User: The target is a DUF3822 domain-containing protein from Hymenobacteraceae, possibly just one domain of it.

Target sequence: MNTSVPAFKQTQRVLDDAFDPSTSASAHLYISFGAHRIRLGVLDAERNKFVALEDYEAEMPSTVENAIATLQEMSSSNPLLQERKWEQVRVGIKNQQFTLIPETLFDLNAREEYLKLNAVLEPEQEVVEHHEHPRLELVNVFTIPAALQYWLDNQFLDTPVEFVHQTSALMEGFLHMAERSTRPQLYVYVDKNYVTLVVLQGLKLEFCNSFFFASSEDFIYYVLFVLQEKKMNPDQDQVTVWGELMLDSELSEVLRTYIRNVHFGKKLSGVGFSYRFDALFNHRNFDLYSLHFCD

Starting minibinder: LSEEFWKEFYEIVKDEIEKASKLAEKIKKRKLKESDDDDDDDDLDEIYNKAKEDFLNLFAISLSTKSQKKMAGLFRKYFR

In silico complex, binder last:
């Protein structure tokens, strides 16, 4: 398909040979959606096992509108995006328009007020949603592109589409992976030029935000800034990295220059993976897989 | 990082923190009025004050896009 329409290219495709799309009624469709990247994942719910992954990336600067148009065009030939019944459809939204609120202070009618503290909203183009995190005693309030919500709801008429924010998926995934410790631990997720930093101490969230970085210097300064603000020690405390970060990358090297205990994250536990996923790095796609834990 | 860096950082975010504090206080007060409270009001007030403190701690270094642009400039000033 060499049309002028798709701004995105498929950069990864993994499919278990035994996966049969006709069994989607016992499967979960997970979609990670952002202006620059779209990923699809399928979990076989009976086997509790990921069986498909597709990754699409824009090669040029892109917009939310371009990404929506790409999804719409993909639906003409991609069985995962054609109308069918799924046991679950969950969509992770990648944007910077979110606010974390303790459950005690959450108010359904104040969601826009909370978001306006740090975002400029466009109400004709955006819908406000929230996702509850009972284990963390928090609610994440965020925006969804209105056109995306409308299209997805009409694409999957037999299965309600649930929307969560990328940070909700990351927090639940990190909480699931967290080792019990009295010390705070830093979790780092890299997605292109965005880094999400999460600090957990036991079951308590001490920090979660996402930052744009233009250089490896910006990247490390945000990491060190969070460590210092949360009174963590770069020589003692554990830092685990996930996402689009290679062992030999400039980002990895700068982390190891300033932080003694840096480790790459393991593949998400609590779910299985088709052996076809063995070709993927364990620390990648953690946000997509973590959508599974956003109940 | 220097003491001067932290002073400039808090100047970048102080208006956002003040707005967050006012909103949290507004919501706290509304929830206290709606309470059908057979319990000690001091206990409920302390619960909401703790929640407000937790919100502001999470928010204080949650930078808006506008503040993140200023933050990048601050990093460049103090690190080169």
């Amino acid at each position: 398909m060499n049309t002028s329409v798709p701004a995105f290219k498929q950069t990864q495709r993994v499919l278990d040979d035994a996966f049969d799309p006709s069994t989607s009624a016992s499967a979960h469709l997970y979609i990670s959606f952002g202006a620059h990247r779209i990923r699809l994942g399928v979990l076989d719910a009976e086997r509790n096992k990921f069986v498909a992954l597709e990754d699409y990336e824009a090669e040029m600067p892109s917009t939310v509108e371009n990404a929506i148009a790409t999804l719409q065009e993909m639906s003409s030939s991609n069985p995962l995006l054609q109308e069918r019944k799924w046991e679950q459809v969950r969509v992770g939204i990648k944007n910077q328009q979110f606010t974390l609120i303790p459950e005690t202070l959450f108010d359904l009618n104040a969601r826009e007020e909370y978001l306006k503290l740090n975002a400029v909203l466009e109400p004709e183009q955006e819908v406000v949603e929230h996702h509850e995190h009972p284990r963390l005693e928090l609610v994440n309030v965020f925006t969804i592109p209105a056109a995306l919500q409308y299209w997805l709801d009409n694409q999957f008429l037999d299965t309600p589409v649930e929307f969560v924010h990328q940070t909700s998926a990351l927090m639940e995934g990190f909480l699931h992976m967290a080792e019990r410790s009295t010390r705070p631990q830093l979790y780092v997720y890299v997605d292109k030029n965005y880094v999400t930093l999460v600090v957990l101490q036991g079951l308590k969230l001490e920090f979660c935000n996402s930052f744009f970085f233009a250089s490896s210097e910006d990247f490390i300064y945000y990491v060190l800034f969070v460590l210092q603000e949360k009174k963590m020690n770069p020589d003692q405390d554990q830092v685990t990295v996930w996402g689009e970060l290679m062992l030999d990358s400039e980002l990895s090297e700068v982390l190891r220059t300033y932080i003694r205990n840096v480790h790459f994250g393991k593949k998400l536990s609590g779910v299985g993976f088709s052996y076809r996923f063995d070709a993927l790095f364990n620390h990648r796609n953690f946000d997509l897989y973590s959508l599974h834990f956003c109940d | 990082l220097s003491e001067e860096f932290w002073k400039e950082f808090y100047e970048i975010v102080k208006d956002e923190i003040e707005k967050a504090s006012k909103l949290a206080e507004k919501i706290k007060k509304r929830k206290l009025k709606e309470s059908d409270d057979d319990d000690d009001d001091d206990d409920l007030d302390e619960i909401y004050n703790k929640a407000k403190e937790d919100f502001l701690n999470l928010f204080a270094i949650s930078l808006s896009t506008k503040s993140q642009k200023k933050m990048a400039g601050l990093f460049r000033k103090y690190f080169r």

How does the binder sit?

Expert: All structures and binding outcomes here are predicted, and none is measured. The binder's three helices cover two patches. Its Leu23, Ile27, Phe55 and Phe59 lie around the target's Leu105, Tyr114 and Leu117. Its Phe5, Trp6, Phe9, Ile61 and Phe75 gather around the target's Phe225. Binder Lys26, Arg30 and Arg76 form salt bridges with target Glu113, Asp107 and Asp218, respectively.

User: What happens if the binder takes Leu1 to Phe, Asp54 to Tyr, Ser64 to Asn and Met71 to Leu?

Expert: Predicted binding is improved, and this mutant becomes the parent sequence. Asp54 only grazed the target, whereas Tyr54 rests against its Pro102, Leu138 and Lys204 and hydrogen-bonds to its Leu205 backbone. Phe1 adds target Leu224 and Phe225, Leu71 adds Tyr222, and Asn64 stays against Asn118. Broader nonpolar contact may help, but no mutation is isolated.

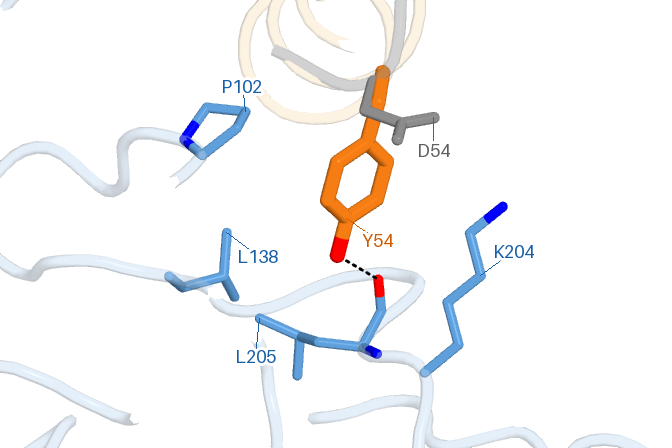
Asp54 to Tyr beside target Pro102, Leu138, Lys204 and Leu205, with the old side chain gray, the new orange and the target blue. These views use one predicted model apiece and draw its polar contacts as dashes; the text follows the consensus of the predictions, so the two can differ.

User: And Ala24 to Leu, Lys31 to Ala, Phe55 to Leu and Phe59 to Tyr?

Expert: This mutant scores below the parent sequence. Leu24 gains contact with target Leu105, but Ala31 loses lysine's contacts, including a hydrogen bond to the target's Phe106 backbone. Leu55 leaves target Tyr114 and Leu117, and Tyr59 trades Leu117 for Phe207 and Glu229. Uncovering that hydrophobic patch may be the cost.

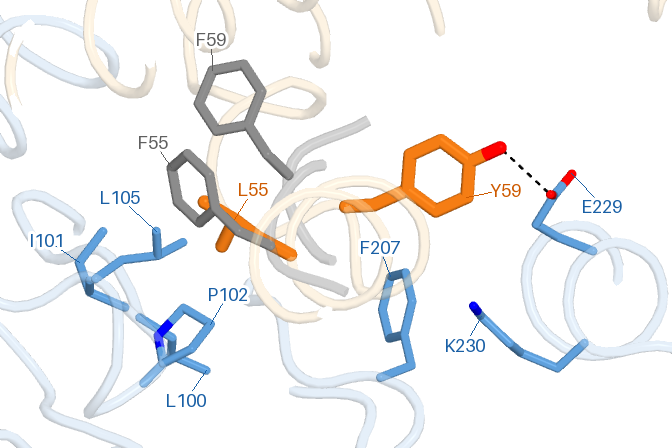
Phe55 to Leu and Phe59 to Tyr near target Pro102, Leu105, Phe207 and Glu229.

User: What about Phe1 to Glu, Lys19 to Leu, Lys52 to Ile and Phe59 to His?

Expert: Predicted binding is reduced. Charged Glu1 keeps none of phenylalanine's contacts, and His59 moves from target Leu117 to Thr99 and Leu100. Ile52 meets target Leu105, while Leu19 remains marginal. The lost hydrophobic contacts plausibly outweigh the gains.

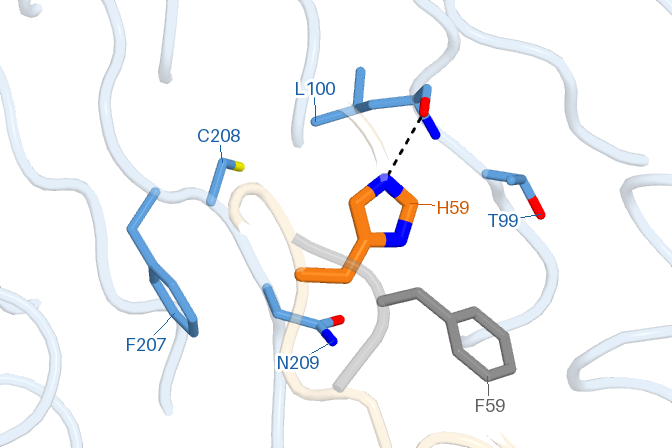
Phe59 to His near target Thr99 and Leu100, with the old binder overlaid on the new pose.

User: Ile27 to Arg, Phe59 to Trp and Leu71 to Ile?

Expert: Predicted binding is sharply reduced, and the binder has no reliable placement, so its new contacts are unknown. Ile27 sat against target Leu105 and Tyr114, which may suit a long, charged arginine poorly. The other mutations could disturb contacts with target Leu117 and Phe225.

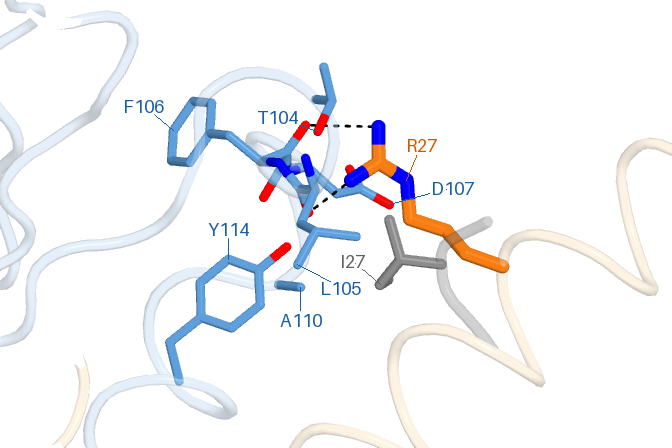
Ile27 to Arg near target Leu105, Asp107, Ala110 and Tyr114.

User: How about Lys7 to Asp, Tyr10 to Arg and Ile61 to Leu?

Expert: Predicted binding is essentially unchanged, and the parent sequence stays. Leu61, similar in size and chemistry to isoleucine, keeps target Phe207 and Glu229, though not Lys230. Position 7 has no lasting contact either way. Arg10 drops tyrosine's hydrogen bond to target Glu229, which therefore seems dispensable.

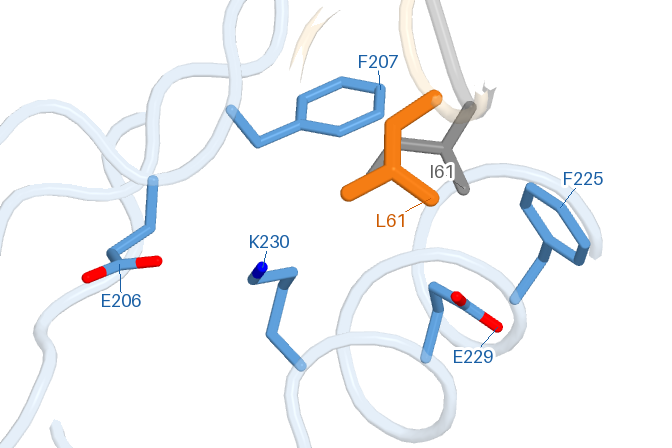
Ile61 to Leu beside target Phe207, Glu229 and Lys230.

User: Suppose we make Phe1 to Tyr, Ala24 to Asn, Gln68 to Ile and Phe79 to Tyr.

Expert: That scores far below the parent sequence, with no dependable model of the complex. Gln68 hydrogen-bonded to the target's Ser210 backbone, which an isoleucine side chain cannot do. The other mutations add polar groups near hydrophobic target residues. Either could contribute.

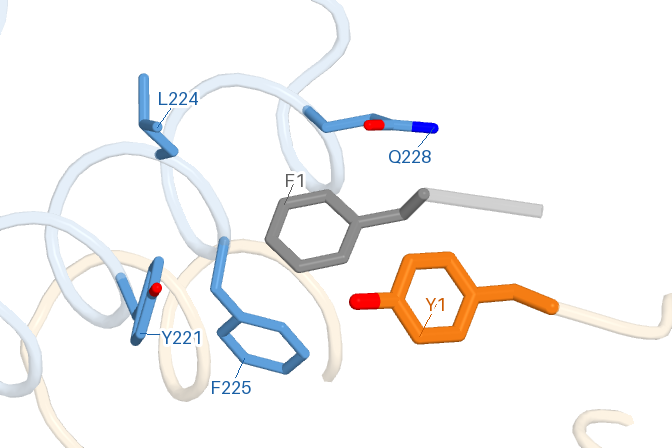
Phe1 to Tyr near target Leu224, Phe225 and Gln228, with the mutant overlaid on the parent's pose.

User: What do Arg30 to His, Phe55 to Asp, Ile61 to Met and Phe75 to His do?

Expert: They greatly reduce predicted binding and leave the pose uncertain. Phe55 lay against target Pro102, Tyr114 and Leu117, where burying aspartate's charge would probably be costly. The histidines may also weaken the salt bridge to target Asp107 and the aromatic contact around Phe225. Met61 cannot be judged separately.

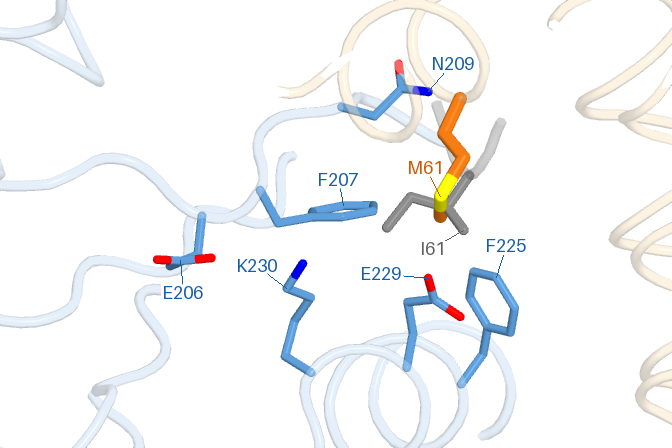
Ile61 to Met near target Phe207, Glu229 and Lys230.

User: And Leu23 to Glu, Ile27 to Val, Lys52 to Glu and Phe75 to Ser?

Expert: The mutant scores far below the parent sequence and cannot be placed with confidence. Glu23 would put an acid beside the target's Glu113, where leucine also covered Tyr114 and Leu117. Ser75 lacks the ring that met target Tyr221, Tyr222 and Phe225. Both patches probably suffer.

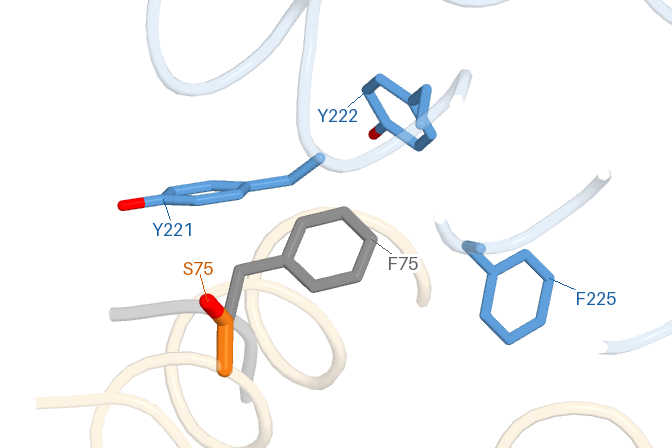
Phe75 to Ser near target Tyr221, Tyr222 and Phe225, with the mutant overlaid on the parent's pose.

User: What about Ala20 to Val, Phe55 to Leu, Leu71 to Phe and Arg76 to Lys?

Expert: Predicted binding is heavily reduced. Val20 and Phe71 keep their partners, but Leu55 again gives up target Tyr114 and Leu117. Lys76, although still positive, loses the salt bridge to target Asp218. These positions may need reach and shape as well as the same general chemistry.

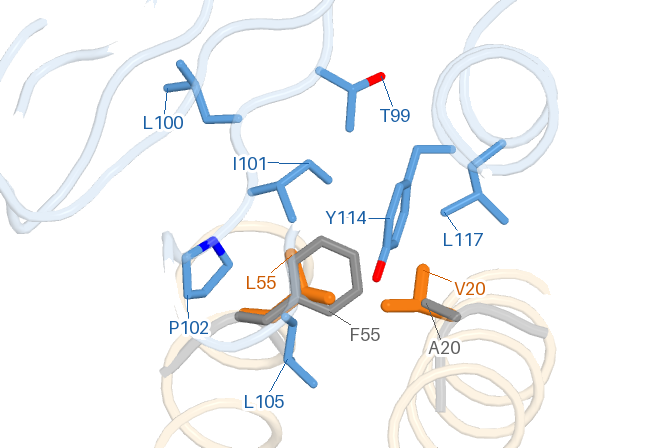
Phe55 to Leu and Ala20 to Val near target Pro102, Leu105, Tyr114 and Leu117.

User: Phe59 to Lys, Ile61 to Ser and Phe75 to Leu?

Expert: Together they score far below the parent sequence. Lys59 leaves target Leu117 and only brushes other residues. Ser61 trades isoleucine's contacts, including target Phe207, for a backbone hydrogen bond to Asn209. Leu75 keeps its aromatic partners, so the polar replacements are the likelier cause.

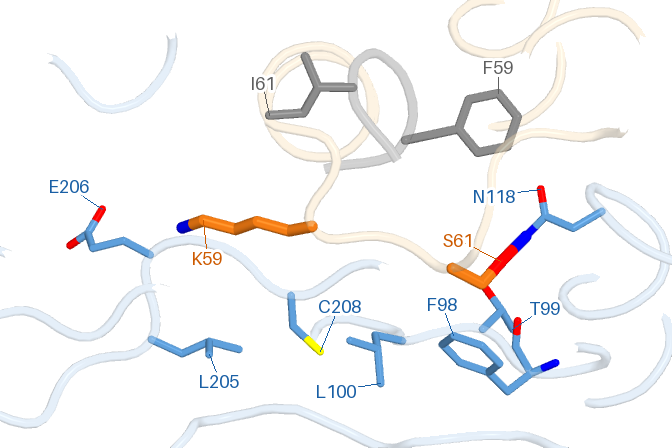
Ile61 to Ser and Phe59 to Lys near target Leu100, Leu205 and Cys208, with the old binder overlaid on the new pose.

User: How does the binder fare with Lys31 to Tyr, Ile61 to Asp, Gln68 to Lys and Arg76 to His?

Expert: Predicted binding is greatly reduced, and none of the new residues holds a consistent contact. The hydrogen bonds to the target's Phe106 and Ser210 backbones go, as does the bridge to its Asp218. Asp61 also brings negative charge to a position that faced target Glu229, which may repel it.

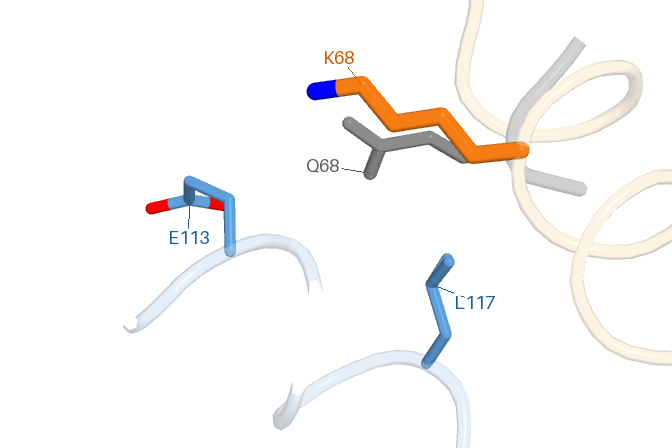
Gln68 to Lys with target Glu113 and Leu117, the old binder overlaid on the new pose.

User: And Leu23 to Ala, Lys31 to Leu and Leu58 to Phe?

Expert: This scores far below the parent sequence, without a trustworthy pose. Alanine would cover less of target Tyr114 and Leu117, and a leucine side chain cannot hydrogen-bond to target Phe106. Phe58 might crowd the target strand at Leu205 and Glu206.

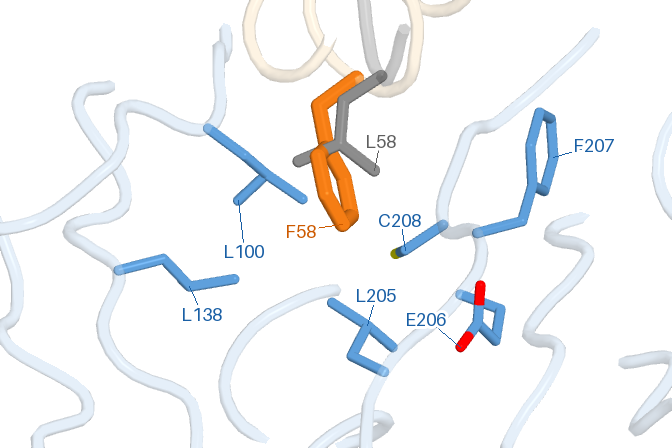
Leu58 to Phe near target Leu205, Glu206 and Phe207.

User: What follows from Phe5 to Glu, Ile27 to Leu and Phe75 to Leu?

Expert: Predicted binding is steeply reduced, and the binder's position is unclear. Phe5 and Phe75 both touched target Phe225, so replacing their rings, one with a charge, plausibly undermines that cluster. Leu27 might also fit differently against target Leu105 and Tyr114.

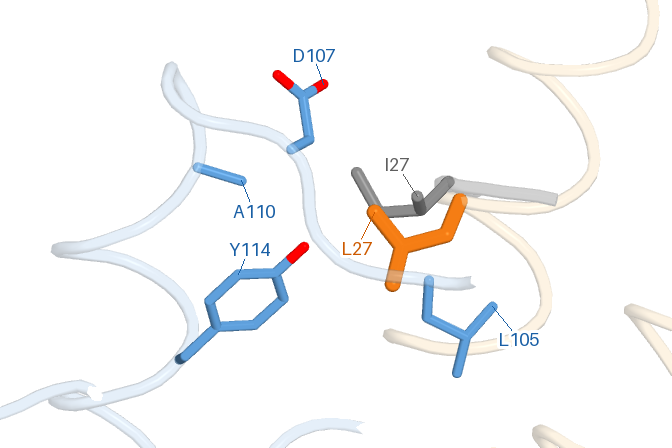
Ile27 to Leu near target Leu105, Asp107, Ala110 and Tyr114.

User: Ala24 to Gly, Ser62 to Ala and Arg76 to Thr?

Expert: The mutant scores far below the parent sequence, and no convincing pose emerges. Thr76 cannot form a salt bridge with target Asp218, and glycine may loosen the binder's first helix. Ser62 bonded to target Asn209 through the backbone, so the contacts do not clearly explain a cost there.

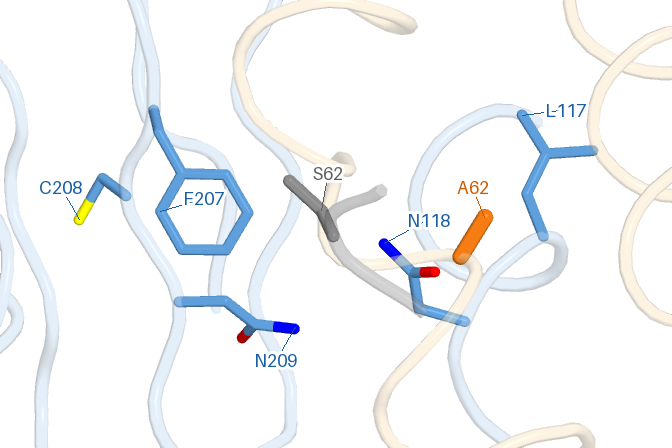
Ser62 to Ala near target Asn118 and Asn209, with the mutant overlaid on the parent's pose.

User: What about Phe1 to Met, Tyr54 to Asp and Leu71 to Met?

Expert: Predicted binding is about the same, so the parent sequence is kept. Met1 covers the same target residues as phenylalanine and adds a backbone hydrogen bond to Gln228. Asp54 loses nearly all of tyrosine's contacts, and Met71 loses target Tyr222. Both restore starting residues, so neither Tyr54 nor Leu71 looks essential to the earlier gain.

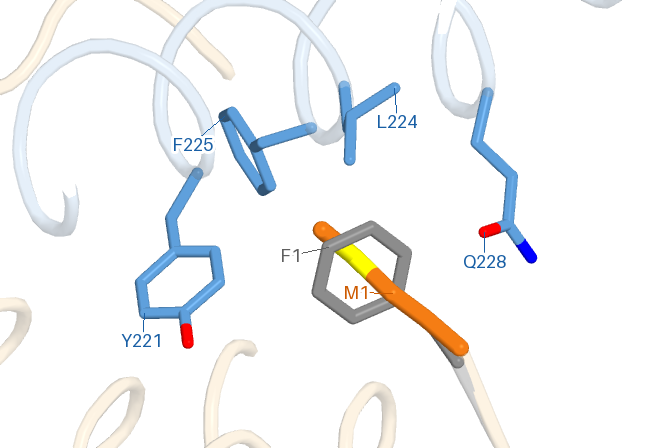
Phe1 to Met beside target Leu224, Phe225 and Gln228.

User: And Glu16 to Lys, Ser35 to Ala and Ala60 to Phe?

Expert: This mutant scores above the parent sequence and replaces it. Glu16 only skimmed target Leu117, whereas Lys16 hydrogen-bonds to target Asn118. Phe60 reaches target Glu229, which alanine did not, and position 35 stays out of contact. Extending the interface from little-used positions may explain the gain, though the credit cannot be divided.

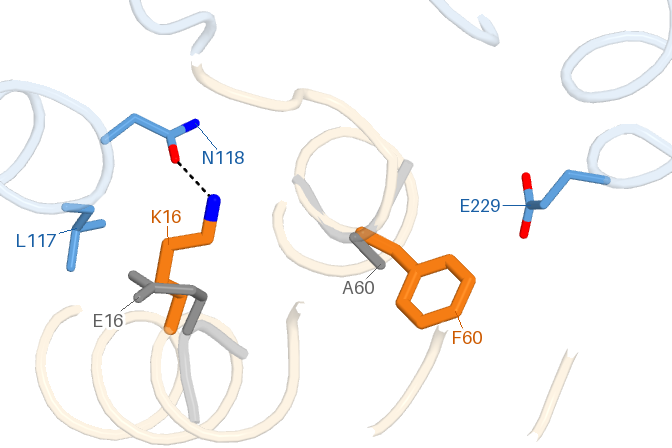
Glu16 to Lys and Ala60 to Phe near target Leu117, Asn118 and Glu229.

User: How about Ala20 to Val, Leu23 to Tyr, Ala51 to Arg and Leu63 to Ile?

Expert: Predicted binding is much reduced from the new parent sequence, and the pose is unresolved. Ala20 and Leu23 sat against target Leu117, and Ala51 against Thr104 and Leu105. Larger side chains may not fit there. Leu63 made a backbone bond to target Asn209, which says little about isoleucine's effect.

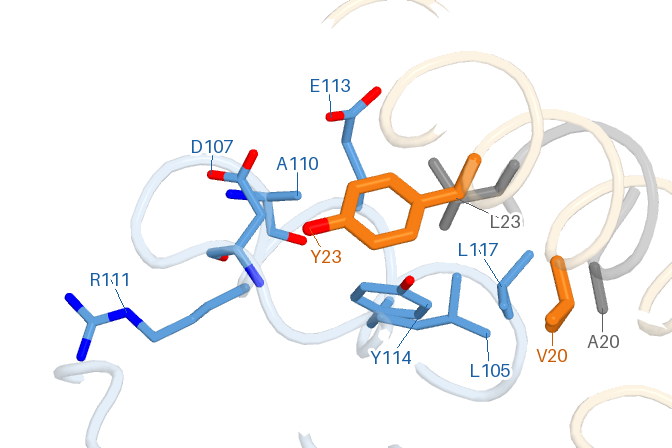
Leu23 to Tyr and Ala20 to Val near target Glu113, Tyr114 and Leu117, with the mutant overlaid on the parent's pose.

User: Which design comes out best?

Expert: The one carrying Leu1 to Phe, Glu16 to Lys, Ser35 to Ala, Asp54 to Tyr, Ala60 to Phe, Ser64 to Asn and Met71 to Leu. It scores above the start, with a confidently predicted interface.

Its sequence: FSEEFWKEFYEIVKDKIEKASKLAEKIKKRKLKEADDDDDDDDLDEIYNKAKEYFLNLFFISLNTKSQKKLAGLFRKYFR

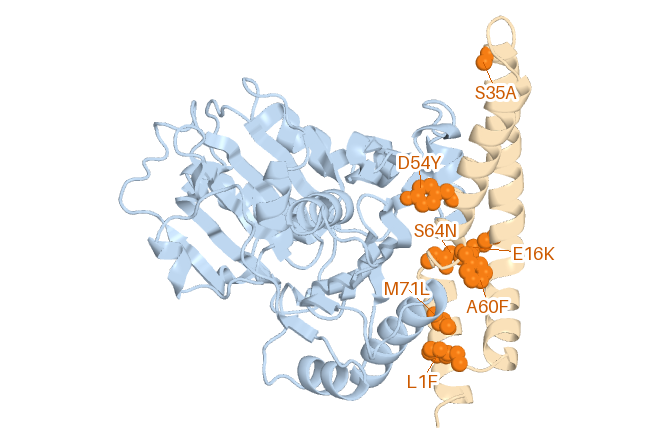
The final complex, with the target pale blue, the binder pale orange and side chains that differ from the start as orange spheres.

User: So what does this target want from a binder?

Expert: The predictions favor hydrophobic cover on both patches, although every mutant combines changes, so single-position preferences are inferences. Around target Leu105, Tyr114 and Leu117, they favor the binder's aliphatic Leu23 and Ile27, aromatic Phe55 and Phe59, and small Ala20 and Ala51. Around target Phe225, they favor aromatic Phe5 and Phe75, with Phe or Met at binder position 1 and Ile or Leu at 61.

Among polar contacts, they favor keeping binder Lys31 and Gln68 for hydrogen bonds to the target backbone, and Arg30 and Arg76 for target Asp107 and Asp218. Additions at the edge, such as binder Lys16 and Phe60, look promising. The changes to avoid are putting charges into either hydrophobic patch, shrinking the central aromatic side chains and enlarging the closely fitted alanines.